# A helical minibinder against a PemK/MazF family toxin

The surface this binder covers combines β-strands, neighbouring loops and a short helical stretch, with hydrophobic side chains set among charged ones. It belongs to a type II toxin-antitoxin system PemK/MazF family toxin from Fibrella.

Target: MRHRRRRLPARSALPPHLSSVAEPLQEGDIAIGFIQQSDGSHKRRPVLLLRQMPVGPSIWHGDFLVCGISTQLRQAVAGFDEVLQPTAENQLRATSVVRLSNLITLPDTDIGRTIGFISSALHADLLQRLVRYLTAT

The 92-residue binder meets it mainly through two helices.

Starting design: NEEERRRDKAFREFLRQLKKKLSKILKKFEELLAQGSDDDDYEFVLEIFERKIKIFKEYIKKAGFTEEEAKYLQSYMKDTKNEVDAIIDSRR

Backbone model:
């Protein structure tokens, strides 16, 4: 498959520790994750990079907490998941659901290049939804 | 002296982490070969590998390693690339 990425829109400044190296993965990015299945095979699936895990020197520790992105809109949990329309920023090809309950940790060696991103405001909102859910009494 | 010991420790730690990261990527290529994965999976993992190599090369340029240390690190990455190329060639 010879698919070229479209030009990414402008966004906030890169994290300082990575500002002078190749285009790094950032929180709020949409990328393709290489997700191992139970039979040992892999599937390439879009994921939202929610948080970078806090470990040692950042050049070596690129693990991310991510969640899946699916075009199966019936999977959306109303009031929790986010349904996104395609935009210039997110580069989605179809209406998609960001499945906040579909959380996994991926090392950066399983995450492809950024293909798009969500706004800082939406990113912060999604994190707040997760915090509220995880801490609900 | 203390400064030489600090630089030696920094180099050894970088090398340790470099080996760990590259070994993980190499293992993934080995898994692709064992599973008979399609070319799109190989291209995906290769893109990740190339991005990581680019990041490591840029870091090495700015890290203050000696010429001998930098040459060793570059040789290790080149050897890893040769192993990756061999795996990719063997799928045919």
């Amino acid at each position: 498959m010879r698919h070229r990425r479209r030009r990414l829109p402008a966004r906030s400044a890169l994290p300082p520790h990575l500002s002078s190296v190749a285009e790094p993965l950032q929180e709020g990015d949409i990328a393709i994750g290489f997700i191992q299945q139970s039979d040992g095979s892999h599937k390439r699936r879009p994921v939202l990079l929610l948080r970078q895990m806090p470990v040692g020197p950042s050049i070596w520790h690129g693990d991310f907490l991510v969640c899946g992105i699916s075009t199966q809109l019936r999977q959306a949990v109303a009031g929790f998941d986010e349904v996104l329309q395609p935009t210039a920023e997110n580069q989605l090809r179809a209406t998609s659901v960001v499945r906040l309950s579909n959380l996994i940790t991926l090392p950066d060696t399983d995450i492809g290049r950024t293909i798009g991103f969500i706004s800082s405001a939406l990113h912060a909102d999604l994190l707040q939804r997760l915090v509220r859910y995880l801490t609900a009494t | 002296n203390e400064e030489e010991r600090r630089r030696d420790k920094a180099f050894r730690e970088f090398l340790r982490q470099l080996k760990k990261k590259l070994s993980k990527i190499l293992k993934k290529f080995e898994e692709l070969l064992a599973q008979g994965s399609d070319d799109d999976d190989y291209e995906f993992v290769l893109e990740i590998f190339e991005r990581k190599i680019k990041i490591f090369k840029e870091y090495i340029k700015k890290a203050g390693f000696t010429e001998e240390e930098a040459k060793y690190l570059q040789s290790y990455m080149k050897d890893t690339k040769n192993e990756v190329d061999a795996i990719i060639d063997s799928r045919r």

All complexes here are computed models, and all binding outcomes are predictions rather than measurements. Each candidate alters the binder and is compared with the incumbent, the best design so far.

## Candidate 1

The substitutions are p.Glu31Arg in helix 1 and p.Glu43Asp in helix 2. Glu31 grazes target His42, and Glu43 has no lasting partner. Predicted binding is essentially unchanged. Neither new residue engages the target steadily, which probably explains the tolerance.

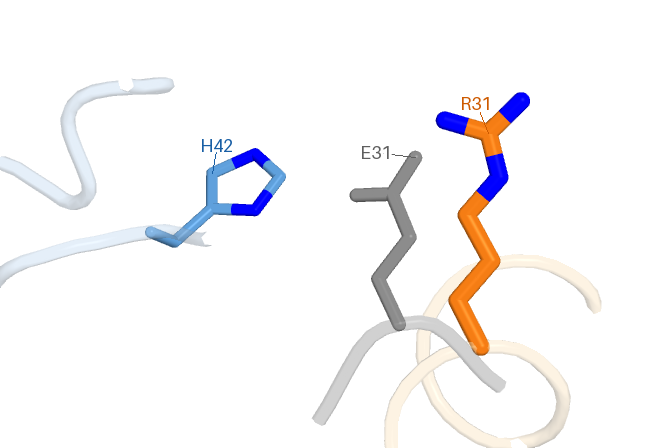
The p.Glu31Arg site beside target His42, with the old side chain gray, the new one orange and target residues blue. Throughout, dashed lines are the polar contacts of just the one model drawn; the text counts only contacts that most of the models share.

## Candidate 2

Helix 2 receives p.Asp41Gln and p.Ile55Val. Asp41 lies against target Phe34 and forms a salt bridge with target Arg44, while Ile55 meets target Ile59. Predicted binding is weaker. Gln41 keeps Phe34 but trades the bridge for a hydrogen bond to the target's His42 backbone, and the shorter Val55 hardly reaches Ile59. Either loss could be responsible.

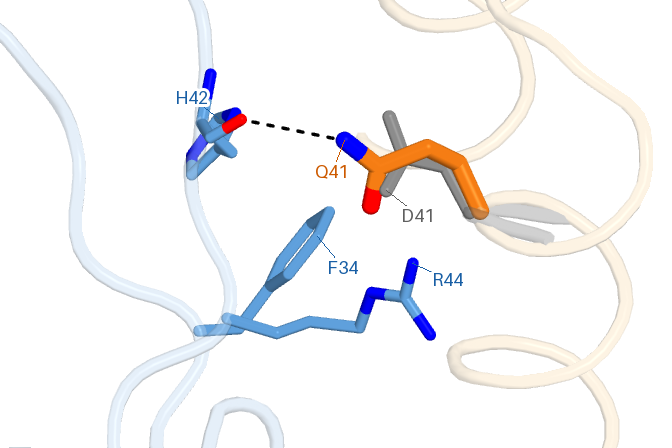
The p.Asp41Gln site with target Phe34, His42 and Arg44.

## Candidate 3

Next come p.Lys21Arg in helix 1 and p.Phe56Asp in helix 2. Both original residues rest on target Trp60; Lys21 also hydrogen-bonds to its backbone and pairs with target Asp108. The candidate comes out behind in the prediction. Arg21 retains only the packing, and Asp56 scarcely contacts Trp60. A carboxylate is probably a poor replacement for an aromatic ring here.

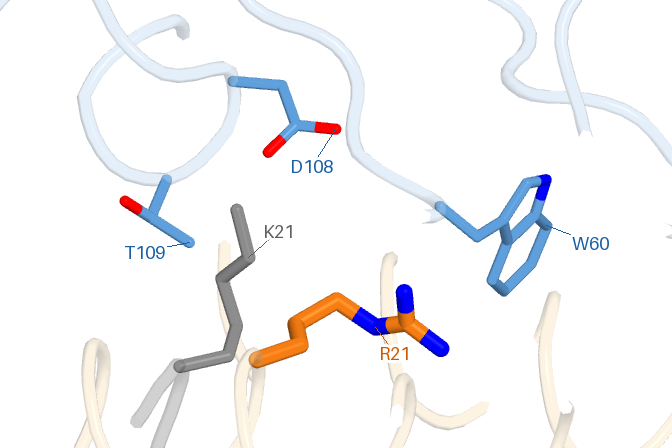
The p.Lys21Arg site with target Trp60, Asp108 and Thr109.

## Candidate 4

This candidate combines p.Lys28Leu in helix 1 with p.Ser37Gln in the connecting loop. Lys28 touches target Phe34 and bridges to target Asp110; Ser37 makes no stable contact. Predicted binding is stronger, giving a new incumbent. Leu28 lies against the target's Phe34 and His42, while Gln37 reaches its Ser41 and His42 and hydrogen-bonds to the His42 backbone. Together, these gains apparently outweigh the lost salt bridge.

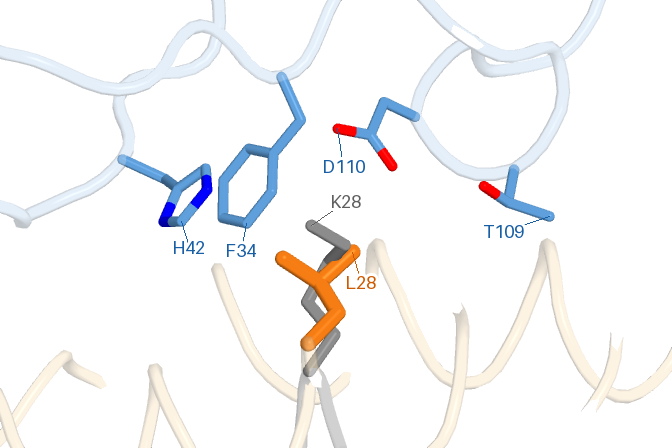
The p.Lys28Leu site with target Phe34, His42, Thr109 and Asp110.

## Candidate 5

Helix 2 takes p.Val45Met and p.Lys52His, where Val45 touches target Phe34 and Lys52 pairs with target Asp108. The pair is predicted to boost binding and is carried forward. Met45 stays on Phe34, and His52 hydrogen-bonds to Asp108 while also contacting target Thr109. Binder Arg51 gains hydrogen bonds to the target backbone at Asp108 and Gly112, suggesting a closer fit along this loop.

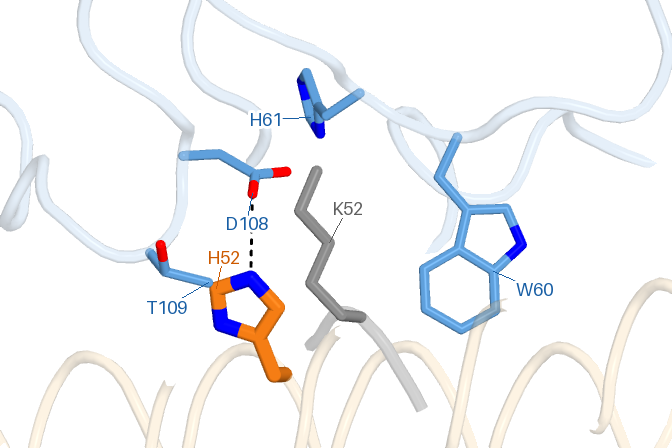
The p.Lys52His site with target Trp60, His61, Asp108 and Thr109.

## Candidate 6

Here p.Lys21Leu accompanies the loop substitution p.Asp38Arg. Lys21 contacts the target's Trp60 and Asp108, and Asp38 brushes its Arg44. Predicted binding is sharply reduced, and the binder cannot be placed reliably. Leucine cannot keep the salt bridge to Asp108, and Arg38 might repel Arg44, but both explanations are conjecture.

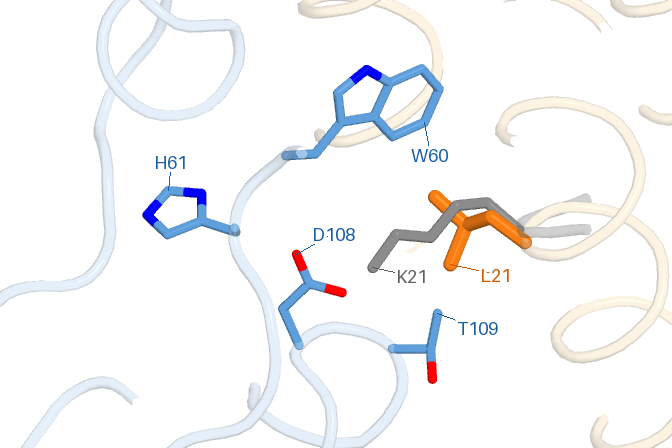
The p.Lys21Leu variant laid onto the earlier design's pose, with target Trp60, His61, Asp108 and Thr109.

## Candidate 7

The substitutions p.Asp41Glu and p.Phe56Arg alter the aspartate paired with target Arg44 and the ring against target Trp60. The candidate falls far behind in the prediction, with no dependable binding geometry. Glutamate preserves the charge, so its extra length, the loss of the aromatic ring at 56, or both may be at fault.

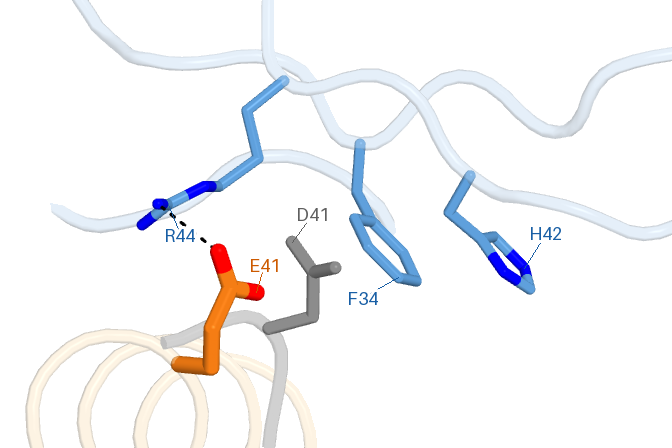
The p.Asp41Glu site with target Phe34, His42 and Arg44.

## Candidate 8

The loop receives p.Gln37Asn and helix 2 p.Tyr59Asp. Gln37 engages the target's Ser41 and His42, while Tyr59 currently rests on its Leu18. Predicted binding is much weaker. Asn37 loses the backbone hydrogen bond, and Asp59 only skims target Trp60. Binder Ile55 also leaves Leu18, so shorter side chains seem to loosen two separate patches.

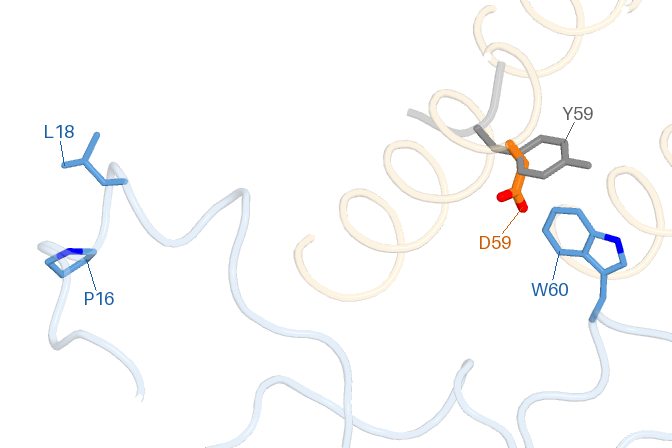
The p.Tyr59Asp site with target Pro16, Leu18 and Trp60.

## Candidate 9

This candidate pairs p.Gln17Asn in helix 1 with p.Asp40Glu in helix 2. Gln17 touches target Trp60, and Asp40 just reaches target Arg44. Predicted binding stays about level, so the incumbent remains. Asn17 keeps its contact and Glu40 forms a salt bridge with Arg44, perhaps of little value because binder Asp41 already supplies one.

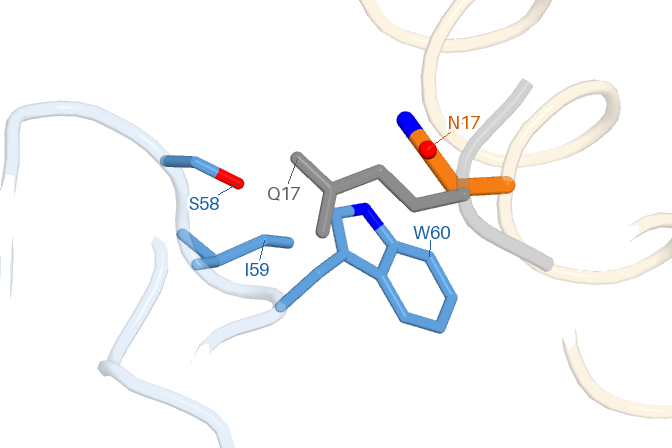
The p.Gln17Asn site with target Ser58, Ile59 and Trp60.

## Candidate 10

Now p.Gln17His changes a neighbour of target Trp60, and p.Asp41Ser replaces the residue contacting target Phe34 and Arg44. The combination is predicted to diminish binding greatly, leaving the binder's placement uncertain. Serine cannot form the salt bridge, a plausible cause that this pair alone does not establish.

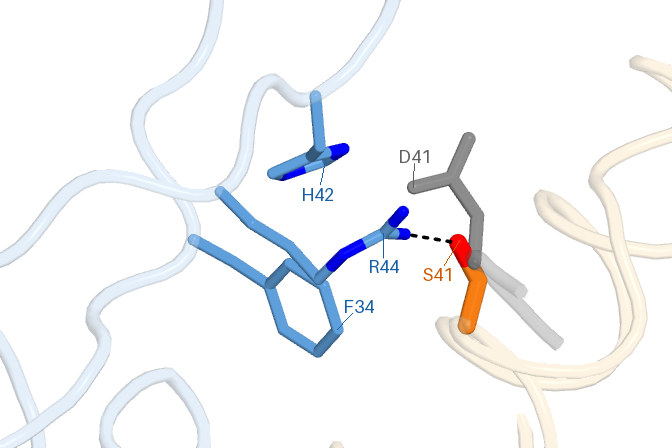
The p.Asp41Ser site with target Phe34, His42 and Arg44.

## Candidate 11

Helix 1 carries p.Gln17His together with p.Lys24Arg. Gln17 meets target Trp60, and Lys24 target Thr109. Predicted binding is improved, and this becomes the incumbent. Binder His17 stays against Trp60, which binder Tyr59 now joins. Arg24 keeps Thr109 and adds a salt bridge to target Asp110, a likely contributor. Histidine is evidently tolerated, pointing to p.Asp41Ser as the trouble in candidate 10.

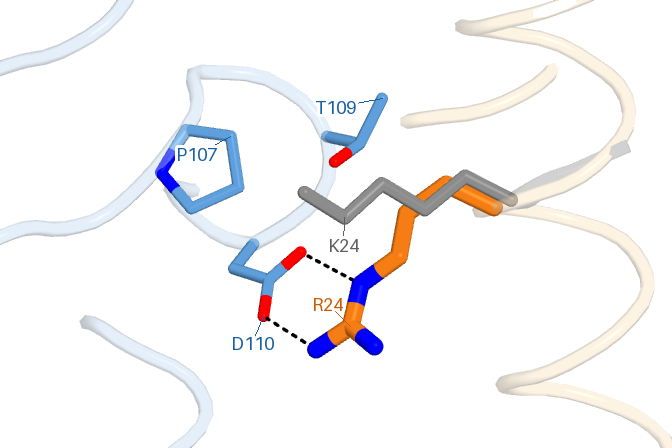
The p.Lys24Arg site with target Pro107, Thr109 and Asp110.

## Candidate 12

The substitutions are p.Arg6Glu, early in helix 1 and without a steady partner, and p.Met45Leu, against target Phe34. Predicted binding hardly moves, and neither is kept. Glu6 only grazes target Leu14, while Leu45 preserves the Phe34 contact. Either aliphatic side chain seems to serve at 45.

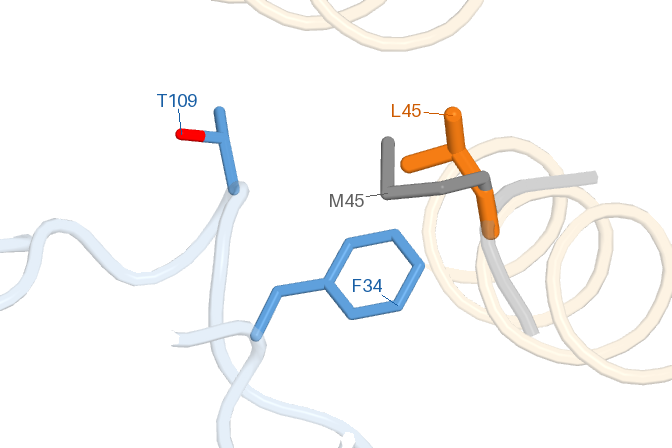
The p.Met45Leu site with target Phe34 and Thr109.

## Candidate 13

Two aromatics change through p.Phe14Tyr in helix 1 and p.Tyr59Phe in helix 2. Both touch target Trp60, and Tyr59 also meets the target's His17 and Ile59. The candidate draws level in the prediction, leaving the incumbent in place. The pose shifts, Phe59 retains only Trp60, and binder Glu47 loses its bridge to target Arg113. Both rings stay on Trp60, which may matter more than their hydroxyl groups.

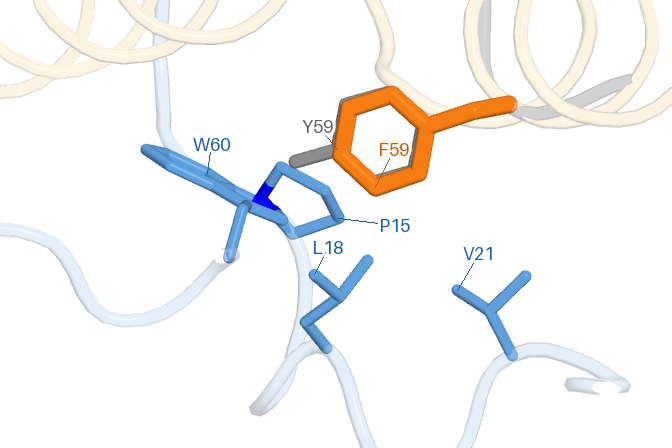
The p.Tyr59Phe site, with the old binder laid onto the new pose, beside target Pro15, Leu18, Val21 and Trp60.

## Candidate 14

Here p.Lys21Pro joins p.Ile48Trp in helix 2. Lys21 now engages the target's Asp108 and Thr109, and Ile48 nestles against its Thr109, Ile111 and Gly112. Predicted binding is far weaker, and no trustworthy arrangement emerges. Proline removes the charge and may distort helix 1, while tryptophan may be too bulky for the loop.

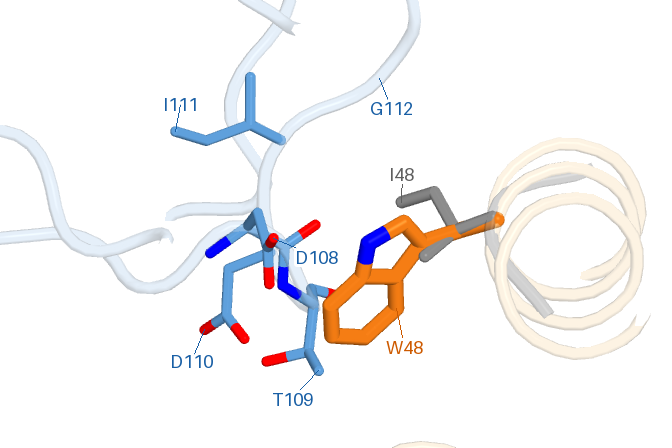
The p.Ile48Trp variant laid onto the earlier design's pose, with target Asp108 through Gly112.

## Candidate 15

The same positions, both facing the target's Thr109 loop, take p.Lys21Pro and p.Ile48Thr. Predicted binding is again greatly reduced. In a shifted pose, Pro21 touches target Trp60 without bridging to Asp108, and Thr48 keeps only Thr109. The shared proline could explain both candidates, so neither isolates the effect at 48.

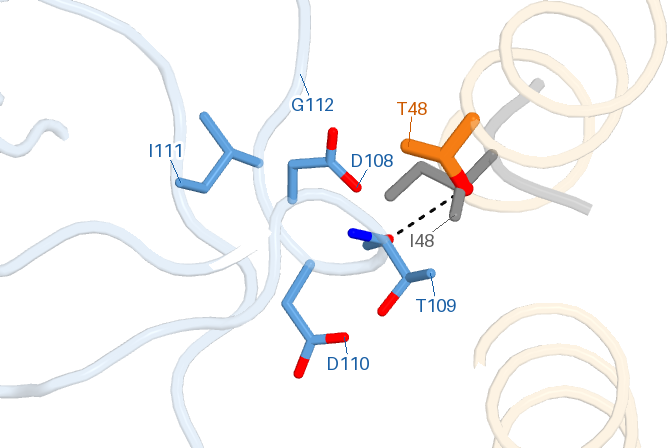
The p.Ile48Thr site with target Asp108 through Gly112.

## Candidate 16

Helix 2 receives p.Phe44Leu and p.Ile48Ala. Binder Phe44 spans the target's Ile32, Phe34, Arg44 and Gly112, next to where Ile48 meets the Thr109 loop. The pair is predicted to diminish binding. Leu44 keeps the same partners, but Ala48 makes only glancing contact. Lost bulk at 48 is the likelier cause, although leucine may also fill its site less well.

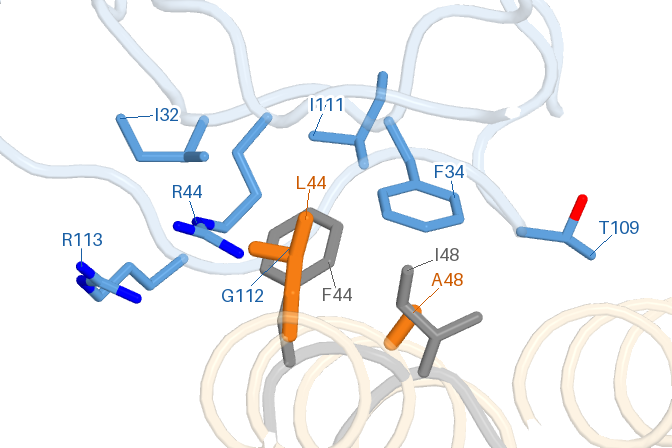
The p.Phe44Leu and p.Ile48Ala sites with target Ile32, Phe34, Arg44, Thr109, Ile111, Gly112 and Arg113.

## Candidate 17

Helix 1 takes p.Phe14Tyr and p.Gln35His. Phe14 lies against target Trp60, and Gln35 against target Gly40 and Ser41. Predicted binding is effectively unchanged, and the incumbent stands. Both new residues keep those partners, and His35 adds a hydrogen bond to the Gly40 backbone. The contacts do not explain why that brings no gain.

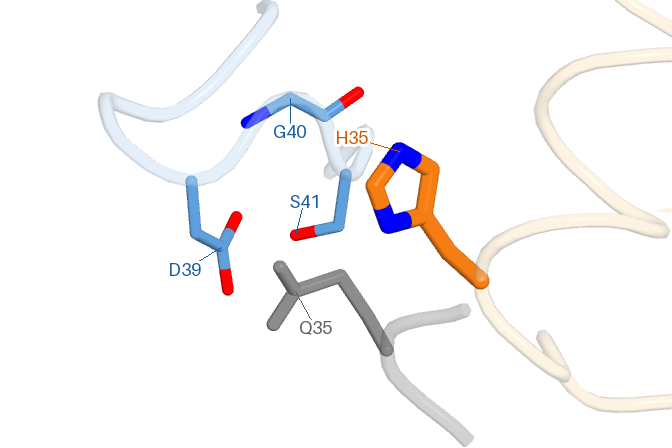
The p.Gln35His site with target Asp39, Gly40 and Ser41.

## What this target wants from a binder

The best design is candidate 11, carrying p.Gln17His, p.Lys24Arg, p.Lys28Leu, p.Ser37Gln, p.Val45Met and p.Lys52His. Its predicted binding is far stronger than the starting design's, with a confidently modelled interface.

Final design: NEEERRRDKAFREFLRHLKKKLSRILKLFEELLAQGQDDDDYEFMLEIFERHIKIFKEYIKKAGFTEEEAKYLQSYMKDTKNEVDAIIDSRR

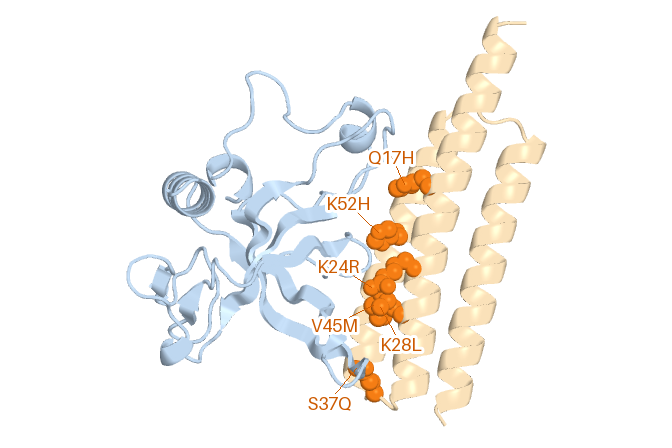
The final complex, with the target pale blue, the binder pale orange and side chains that differ from the start as orange spheres.

Because substitutions came in pairs, preferences at single positions are inferences. The predictions favor hydrophobic cover for target Phe34 from binder Leu32, Phe44 and Met45 or Leu45, with Ile48 against the Thr109 loop. Around target Trp60, they favor aromatics at binder positions 14 and 59, and keeping Phe56.

Among polar binder residues, they favor Lys21 and His52 for target Asp108, Arg24 for target Asp110 and Asp41 for target Arg44. Binder Gln37 and Arg51 supply hydrogen bonds to the target backbone.

The changes to avoid are those found in candidates with weaker predicted binding: replacing binder Lys21, Asp41 or Ile48, shortening Gln37, and putting charged side chains at 56 or 59.